Designing a nanobody against a SnoaL-like protein

The target was a SnoaL-like domain-containing protein from the Terrabacteria group.

Target sequence: MQEMTELKTVMTGFYDALSSGDEAFMDALICRHAGVLGIGTDPDEWWEGHATLRSKMKTQMAEMGGSVRIVGSDPRAYAEGSVGWVADRPRFRLDDGTESPIRLTATFHKEQDAWKLVQFHVSVGVPNEELIGKELTV

Starting nanobody, numbered sequentially: QVQLAESGGGLVQPGGSLRLSCSASGGDKTFSINGWYRQAPGKQRELVASIFRAFIAFTNYADSVKGRFTISRDNVEKRVYLEMNNLKPEDTAVYYCNAIHNRVRYWGQGTQVTVSS

Predicted starting complex, target first:
């Protein structure tokens, strides 16, 4: 298992594509196998398959509308053979200066000479104490 | 062209509650209402609450309203709400909602909120 600097660059490209609304880059990045999965913070954000994920990412980029950017922090990237994985705590930055950190993990498969996104999962941190006694949903 | 309309303002006693509503018309389905700002006489417009929903979602609140105000959004009807509880005289201001469409920020006409005995 080795640190993979190329995947850090791929993650920067992913953030930049989301921030700028680059649909072509996003479409090319998403792996085309049936096992592709995107998981957002909302219970309804469990997006299976290339077509669904591409469509939902298009909607998400439109919602950002150029007013929100995703800025990487210090991504940790590793690979073994043709499989790579990344973890990062990027920040969502609004044009009024407000920032909101999130946690992100993503997995990749190297197809020919390019890393393709297979799965991502985003979450926000909440102290466990604040969840005691609350009904949780997934 | 996106147009925004605020409603729900009024006169209320300290400790009272109000619910503001913002609706949007025009534009295409890709715009989003992003939040609420307020402006008191002689002061700059300041953020009160913001809401953003992409493949991730988050809300932010000004420190002065945390725990008292709640922002929510109805994407189907393109409305954004601000529930204001435990209102204080310093909350007196004109409240504006805003939307972003094609990197341009749009504002409504504003709705007056007055907290006074």
């Amino acid at each position: 298992m080795q640190e993979m600097t190329e995947l850090k660059t791929v993650m920067t490209g992913f953030y930049d594509a989301l921030s700028s609304g680059d649909e072509a880059f996003m479409d090319a990045l998403i792996c085309r196998h049936a096992g592709v999965l995107g998981i957002g913070t909302d219970p309804d954000e469990w997006w299976e398959g290339h077509a669904t994920l591409r469509s939902k990412m298009k909607t998400q980029m439109a919602e950002m509308g150029g007013s929100v950017r995703i800025v990487g922090s210090d991504p940790r990237a590793y690979a073994e053979g043709s499989v790579g994985w990344v973890a990062d705590r990027p920040r969502f930055r609004l044009d009024d200066g407000t920032e909101s950190p999130i946690r992100l993990t993503a997995t990749f498969h190297k197809e020919q000479d390019a890393w393709k996104l297979v799965q991502f999962h985003v979450s926000v941190g909440v102290p466990n104490e604040e969840l005691i006694g609350k009904e949780l949903t997934v | 062209q996106v147009q925004l309309a605020e409603s729900g303002g009024g006169l209320v006693q300290p400790g009272g509650s109000l619910r503001l509503s913002c609706s949007a018309s025009g534009g295409d389905k890709t715009f989003s209402i992003n939040g609420w700002y307020r402006q008191a006489p002689g002061k700059q417009r300041e953020l009160v609450a913001s809401i953003f929903r992409a493949f991730i979602a988050f809300t932010n609140y000004a420190d002065s309203v945390k725990g008292r105000f709640t922002i929510s959004r109805d994407n189907v009807e393109k409305r954004v709400y601000l529930e204001m509880n435990n209102l204080k005289p310093e909350d007196t201001a004109v409240y504006y909602c805003n939307a972003i469409h094609n990197r341009v920020r749009y504002w409504g006409q504003g709705t007056q909120v007055t907290v006074s005995s």

All structures and effects on binding here are computed, so they are plausible estimates rather than measurements.

The first step, S32G with F58M, was predicted to be neutral. In the binder's CDR1, glycine grazed the target's Glu63 just as serine had. In CDR2, methionine lay against the same target residues as phenylalanine, Phe92, Leu94 and Ser100, suggesting that this greasy patch did not require a ring. The starting sequence remained the working design.

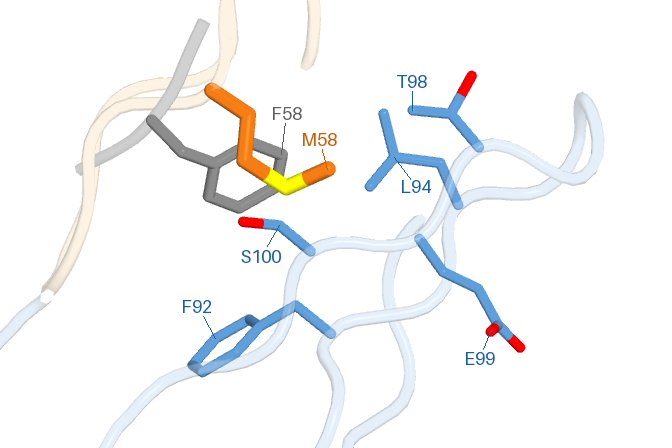
F58M near the target's Phe92, Leu94 and Ser100, with the old side chain gray, the new one orange and target residues blue. Each close-up shows one of several predicted models, with close polar atoms joined by dashes; the text counts only contacts that most of the models share.

Step 2 combined I33L, F52Y, F55W and F58I, and predicted binding was stronger. The binder's Trp55 sat among the target's Leu18, Trp47, Phe92, Phe120 and Val122, as phenylalanine had, but also reached Phe14, Met57, Ile102 and Leu104. Its backbone hydrogen bond switched from target Gln60 to Thr41. The larger ring plausibly filled this hydrophobic pocket better, though the other changes may have contributed. Binder Tyr52 met target Ser67, Val68 and Leu94, Ile58 held on to Phe92 and Leu94, and Leu33 had no lasting contact. All four changes were kept.

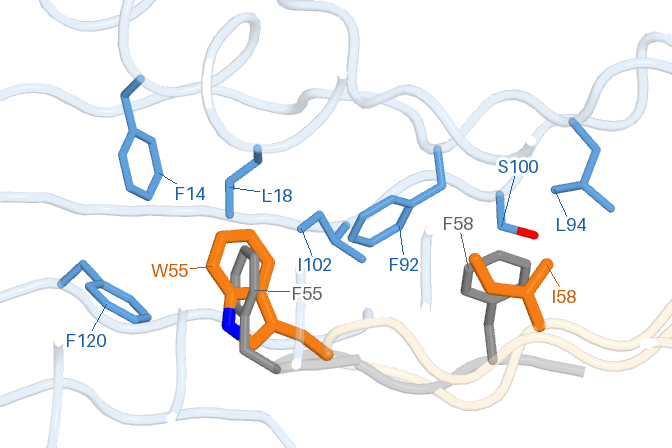
F55W and F58I with the target's Phe14, Leu18, Phe92, Leu94 and Phe120.

Step 3 introduced K29P and H101Y, which were predicted to destabilize the complex. The variant could not be placed reliably on the target. Neither original residue had made steady contact, so the contacts offered no explanation, although proline may have constrained CDR1 unfavorably. Both changes were dropped.

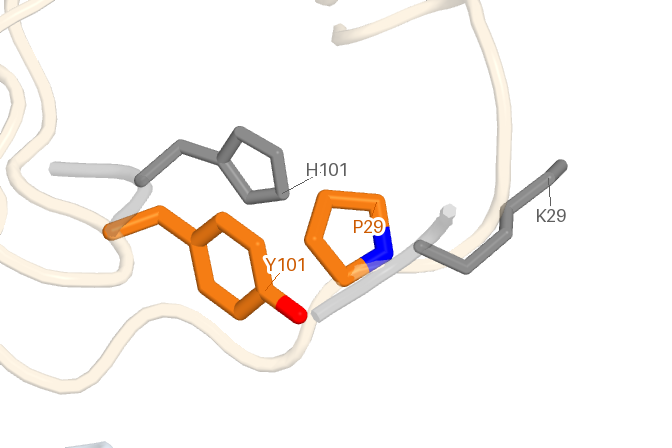
H101Y and K29P laid onto the earlier design's pose, with no target residue close enough to draw.

In step 4, I100P and H101Y were predicted to stabilize the complex. In CDR3, Tyr101 now rested on the target's Ala62 and Glu63, while Pro100 traded isoleucine's packing on Gly65 for light contact with that stretch. Proline may have stiffened the loop and presented the tyrosine. The binder also gained hydrogen bonds from Thr30 to target Glu63 and from Tyr52 to Gln60, and its Leu33 reached Val68. Both changes were adopted, and the result pointed to K29P as the likelier problem in step 3.

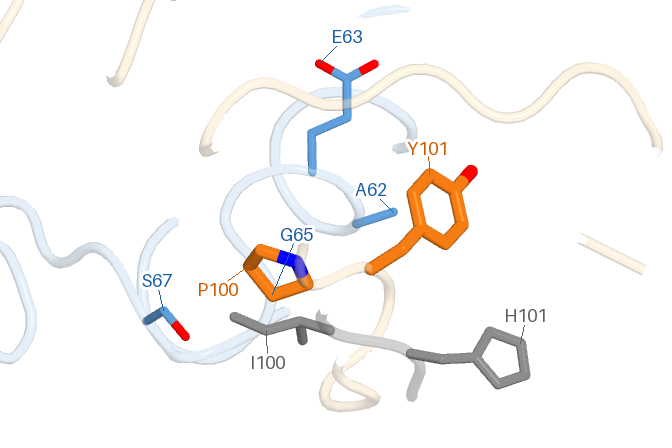
I100P and H101Y beside the target's Ala62, Glu63, Gly65 and Ser67.

With F31Y, W55M and P100E in step 5, predicted affinity decreased. The binder's Met55 still touched target Phe92 and Val122 but lost Phe14, Leu18, Met57, Ile70 and Phe120, so the slimmer side chain probably left the pocket underfilled. Binder Glu100 gained a hydrogen bond to target Ser67, while Tyr31 had no steady partner and Thr30 lost its bond to Glu63. The working design was unchanged.

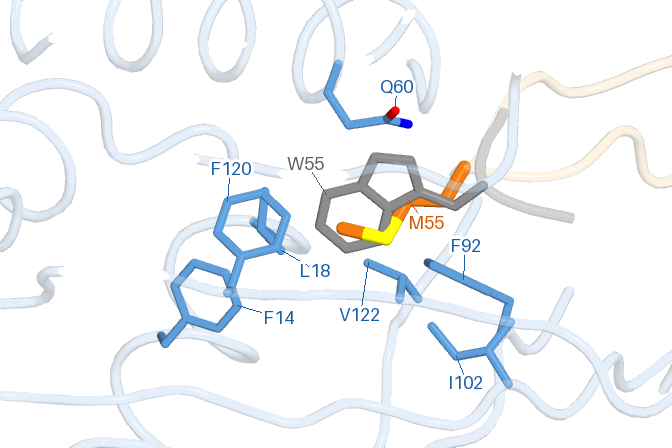
W55M among the target's Phe14, Leu18, Phe92, Phe120 and Val122.

Step 6 made A54G and I56V, and the result was expected to be a much stronger binder. Both changes trimmed the neighbors of the binder's Trp55. Gly54 only brushed target Thr41, and Val56 kept Phe92 and Ile102 while giving up Ser100 and Val124. Trp55 lost target Phe14 but gained packing and a hydrogen bond with Gln60. Smaller neighbors, and the backbone freedom of glycine, may have let the loop seat more comfortably. This became the working design.

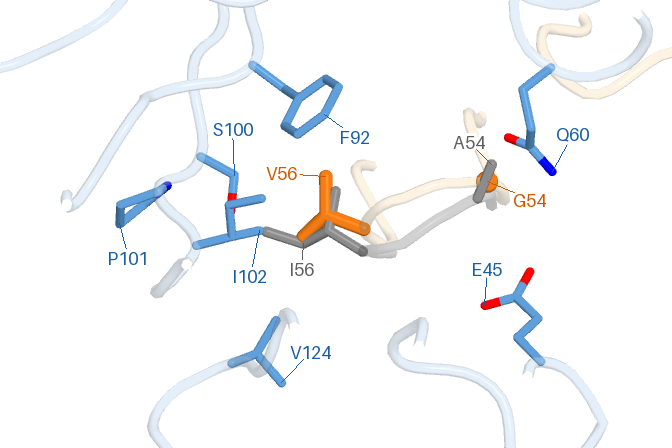
I56V and A54G near the target's Glu45, Gln60, Phe92, Ile102 and Val124.

Step 7 tried Y52V, V56S, P100Y and N102V, and predicted binding was much weaker. No trustworthy pose emerged, so only the old contacts gave clues. The binder's Tyr52 and Val56 had both lain against target Phe92, and shrinking one while making the other polar may have weakened that hydrophobic contact. The two CDR3 changes, beside target Ala62, could also have been responsible. None was retained.

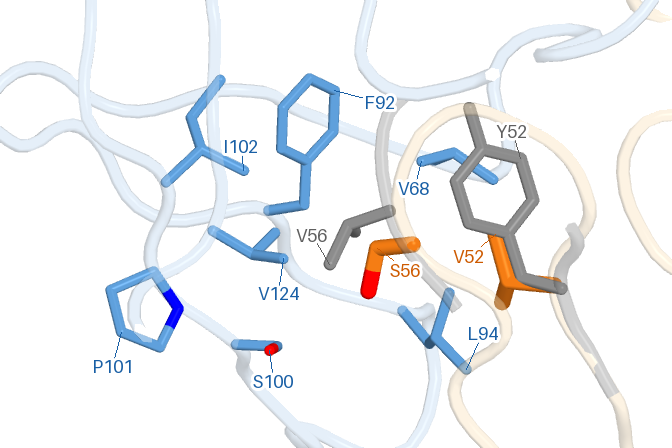
V56S and Y52V laid onto the earlier design's pose, near the target's Val68, Phe92, Leu94 and Ile102.

The changes in step 8, S32G, R103N and R105E, were predicted to be beneficial. The binder's Gly32 formed a backbone-to-backbone hydrogen bond with target Glu63. Binder Asn103 preserved a backbone bond to target Gly65 and added bonds to the backbones of Ser20 and Gly66, a role that suits a short amide. Binder Glu105 kept the hydrogen bond to target Ser67 but gave up arginine's salt bridge with Asp95, which was apparently dispensable. All three changes were carried forward.

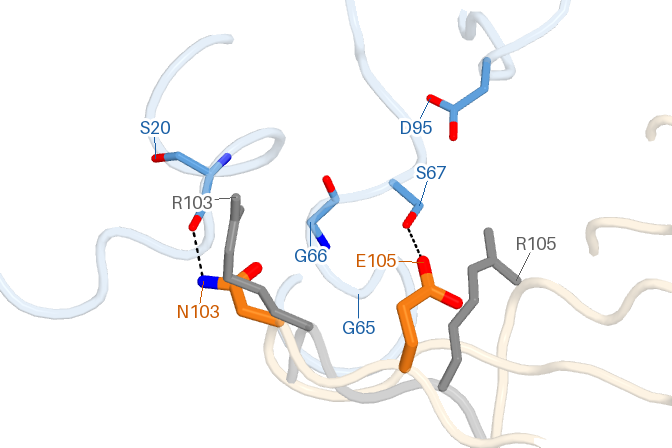
R103N and R105E with the target's Ser20, Gly65, Gly66, Ser67 and Asp95.

Predicted affinity decreased sharply with T30N, Y52F, G54V and N102G in step 9. The binder's Asn30 lost threonine's hydrogen bond to target Glu63, and Gly102 kept its backbone bond to Ala62 but no longer packed there. Binder Phe52 matched tyrosine's contacts. Val54 added bulk beside Trp55, which lost target Trp47. Several small losses may have added up, and the variant was set aside.

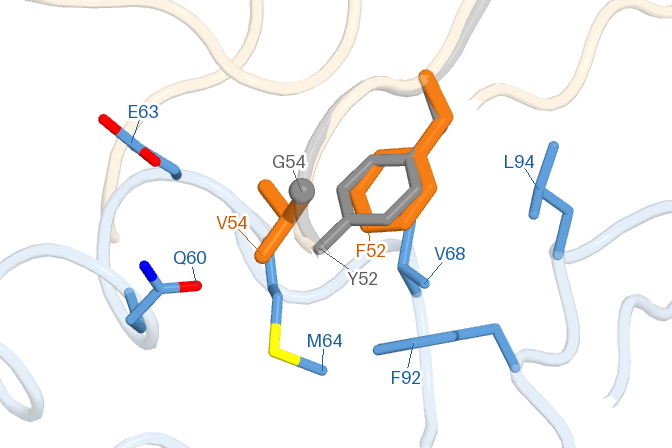
Y52F and G54V near the target's Gln60, Glu63, Met64, Val68 and Phe92.

Step 10 brought L33I, W55L and I58R, a combination predicted to be strongly deleterious. Its pose was too uncertain to interpret. Leucine at binder position 55 would fill less of the pocket, and arginine at 58 would put a charge against target Phe92 and Leu94. Either could account for the result, as might the altered branching of binder residue 33 beside target Val68. The changes were discarded.

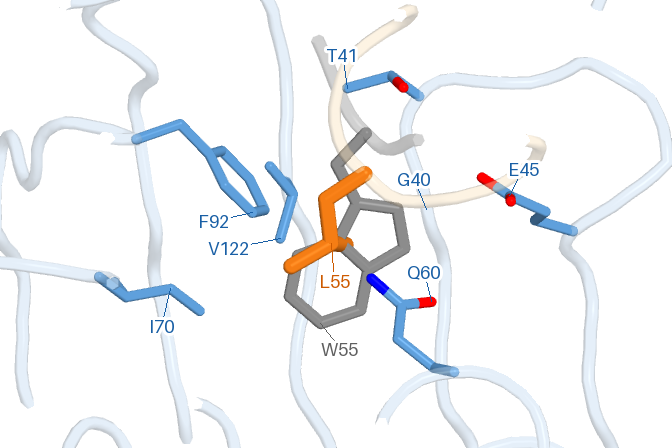
W55L with the target's Thr41, Gln60, Ile70, Phe92 and Val122.

In step 11, W55Y and I58P were predicted to destabilize the complex greatly. The binder's Tyr55 lay only against target Thr41, with the pocket contacts gone, and Pro58 merely skimmed Ser100. Proline may have distorted CDR2, or the tyrosine hydroxyl may have been unwelcome in a nonpolar cavity. The working design stayed as it was.

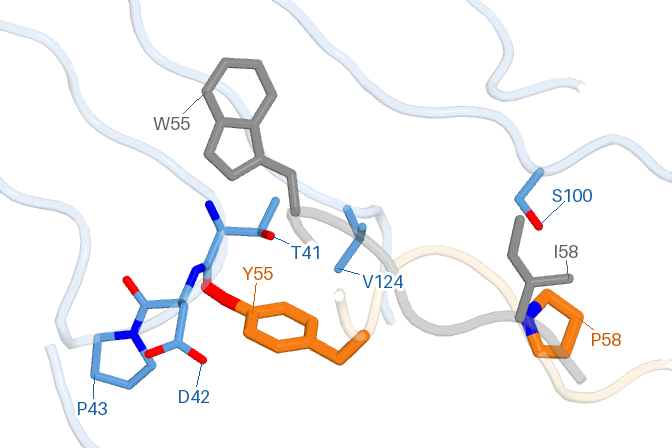
W55Y and I58P near the target's Thr41, Asp42 and Ser100, with the old binder laid onto the new pose.

Step 12 paired L33D with P100N and gave what was expected to be a far weaker binder. The binder's Asp33 exchanged packing on target Val68 for a hydrogen bond to Ser67, probably poor compensation for placing a charge near a hydrophobic surface. Binder Asn100 rested on target Gly65 alone, and Gly32 lost its backbone bond to Glu63. Neither change was kept.

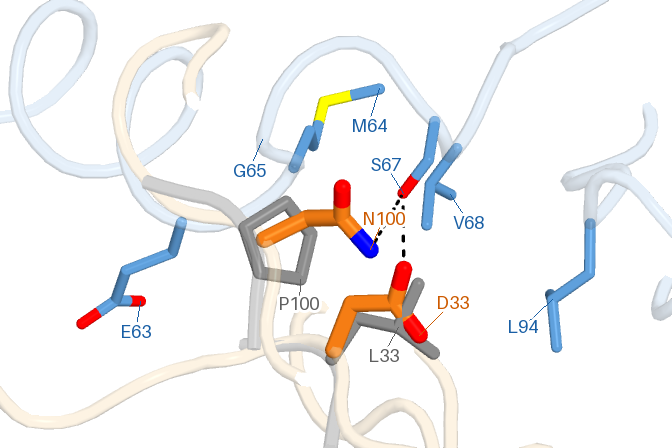
P100N and L33D beside the target's Glu63, Gly65, Ser67 and Val68.

For F31N, G54F, P100Q and E105D in step 13, predicted binding was much weaker. The binder's Phe54 took up contact with target Gln60 while Trp55 lost it, as though the new ring competed for space. Binder Gln100 bonded to target Ser67, which the shorter Asp105 no longer held. Binder Asn31 leaned on target Glu63, but Thr30 and Gly32 lost their hydrogen bonds to it. The set was rejected.

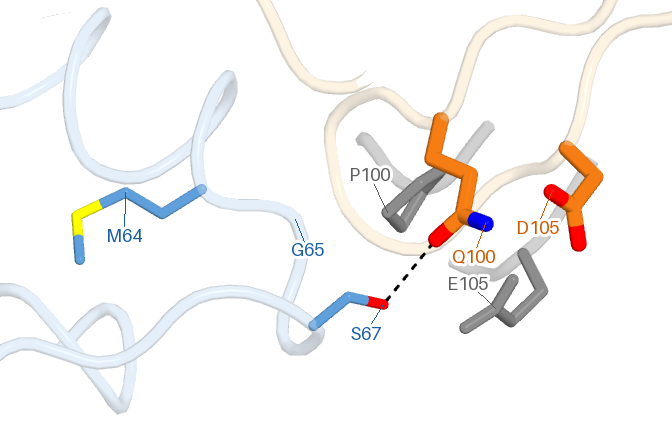
P100Q and E105D near the target's Met64, Gly65 and Ser67.

Step 14 tested F31Y, G32V and Y101K, and predicted affinity decreased greatly. The complex had no dependable pose. Valine at binder position 32 may have obstructed the close backbone approach to target Glu63, and lysine at 101 removed the ring that had covered Ala62 and Glu63. The working design was retained.

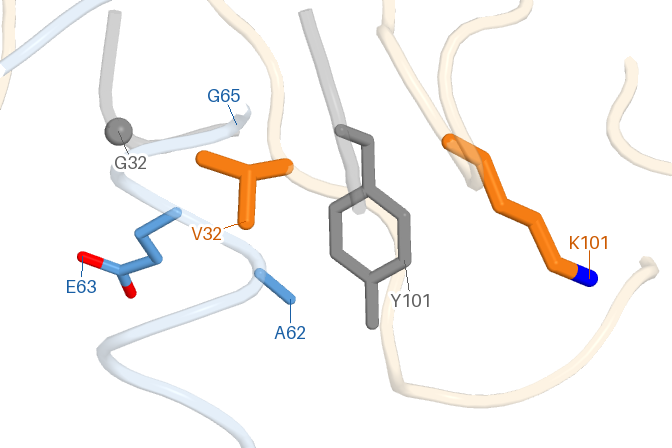
Y101K and G32V with the target's Ala62, Glu63 and Gly65.

Y52W and G54Y, in step 15, were predicted to be highly deleterious. The binder's Trp52 touched the same target residues as tyrosine. Binder Tyr54 gained contact with target Gln60 and a hydrogen bond to Glu63, and Arg53 formed a salt bridge to Glu63, yet Trp55 lost target Trp47. Crowding around the tryptophan may have outweighed the additions, though the contacts alone did not explain so large a drop. Both changes were abandoned.

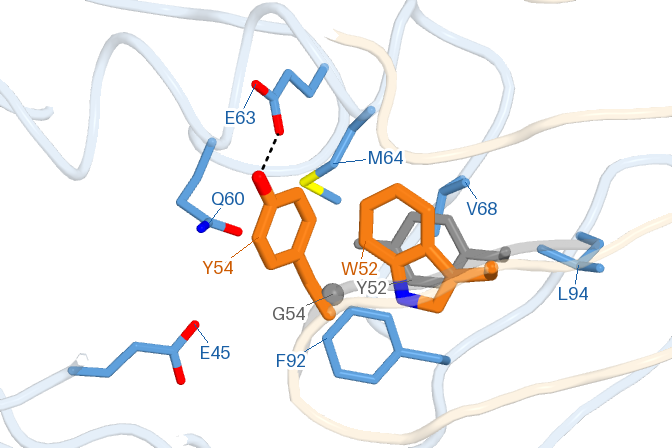
Y52W and G54Y near the target's Gln60, Glu63, Met64, Val68 and Phe92.

Step 16 combined G32Y with W55F, and predicted binding was far weaker. The variant had no reliable placement. Phenylalanine had occupied the pocket in the starting design, so suspicion fell more on the bulky binder Tyr32 next to target Glu63, although the smaller ring at 55 may have contributed. Neither change was adopted.

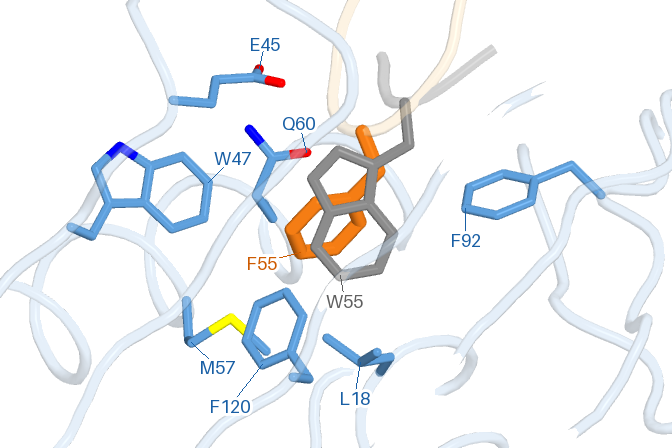
W55F among the target's Leu18, Trp47, Met57, Phe92 and Phe120.

The best design overall came from step 8 and carried the changes of steps 2, 4, 6 and 8. It was expected to be a much stronger binder than the start, and its interface was modelled with confidence.

Final sequence: QVQLAESGGGLVQPGGSLRLSCSASGGDKTFGLNGWYRQAPGKQRELVASIYRGWVAITNYADSVKGRFTISRDNVEKRVYLEMNNLKPEDTAVYYCNAPYNNVEYWGQGTQVTVSS

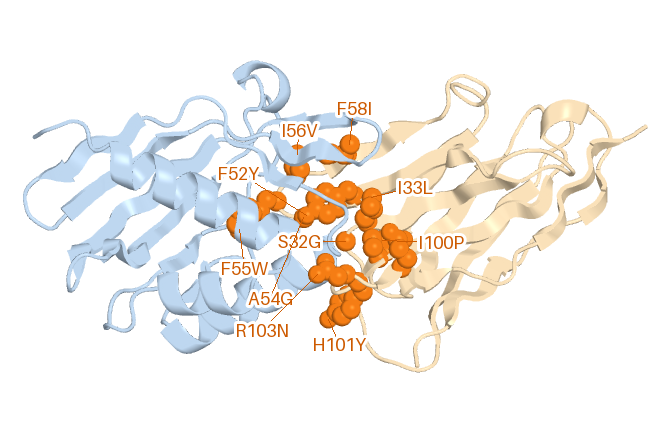
The final complex, with the target pale blue, the binder pale orange and side chains that differ from the start as orange spheres.

Because changes always came in groups, the preferences at single positions are inferences. The predictions favor a large aromatic residue, best tryptophan, at binder position 55, filling the pocket lined by the target's Leu18, Trp47, Met57, Phe92, Phe120 and Val122. Beside it they favor glycine at 54 and a small hydrophobic residue such as valine at 56. Binder Tyr52, Leu33 and Ile58 suit the nonpolar surface around target Val68, Phe92 and Leu94. Binder Arg53, bridging to target Asp42, and Asn60, bonding to Asp96 and Thr98, were never varied.

Along the target's stretch from Ala62 to Ser67, the predictions favor close approach and hydrogen bonds, supplied by the binder's Thr30, Gly32, Asn102, Asn103 and Glu105, with Pro100 and Tyr101 providing packing. They disfavor bulk at binder positions 32 and 54, smaller residues at 55, charges at 33 and 58, and proline at 29 or 58. New polar contacts did not rescue variants that lost hydrophobic packing.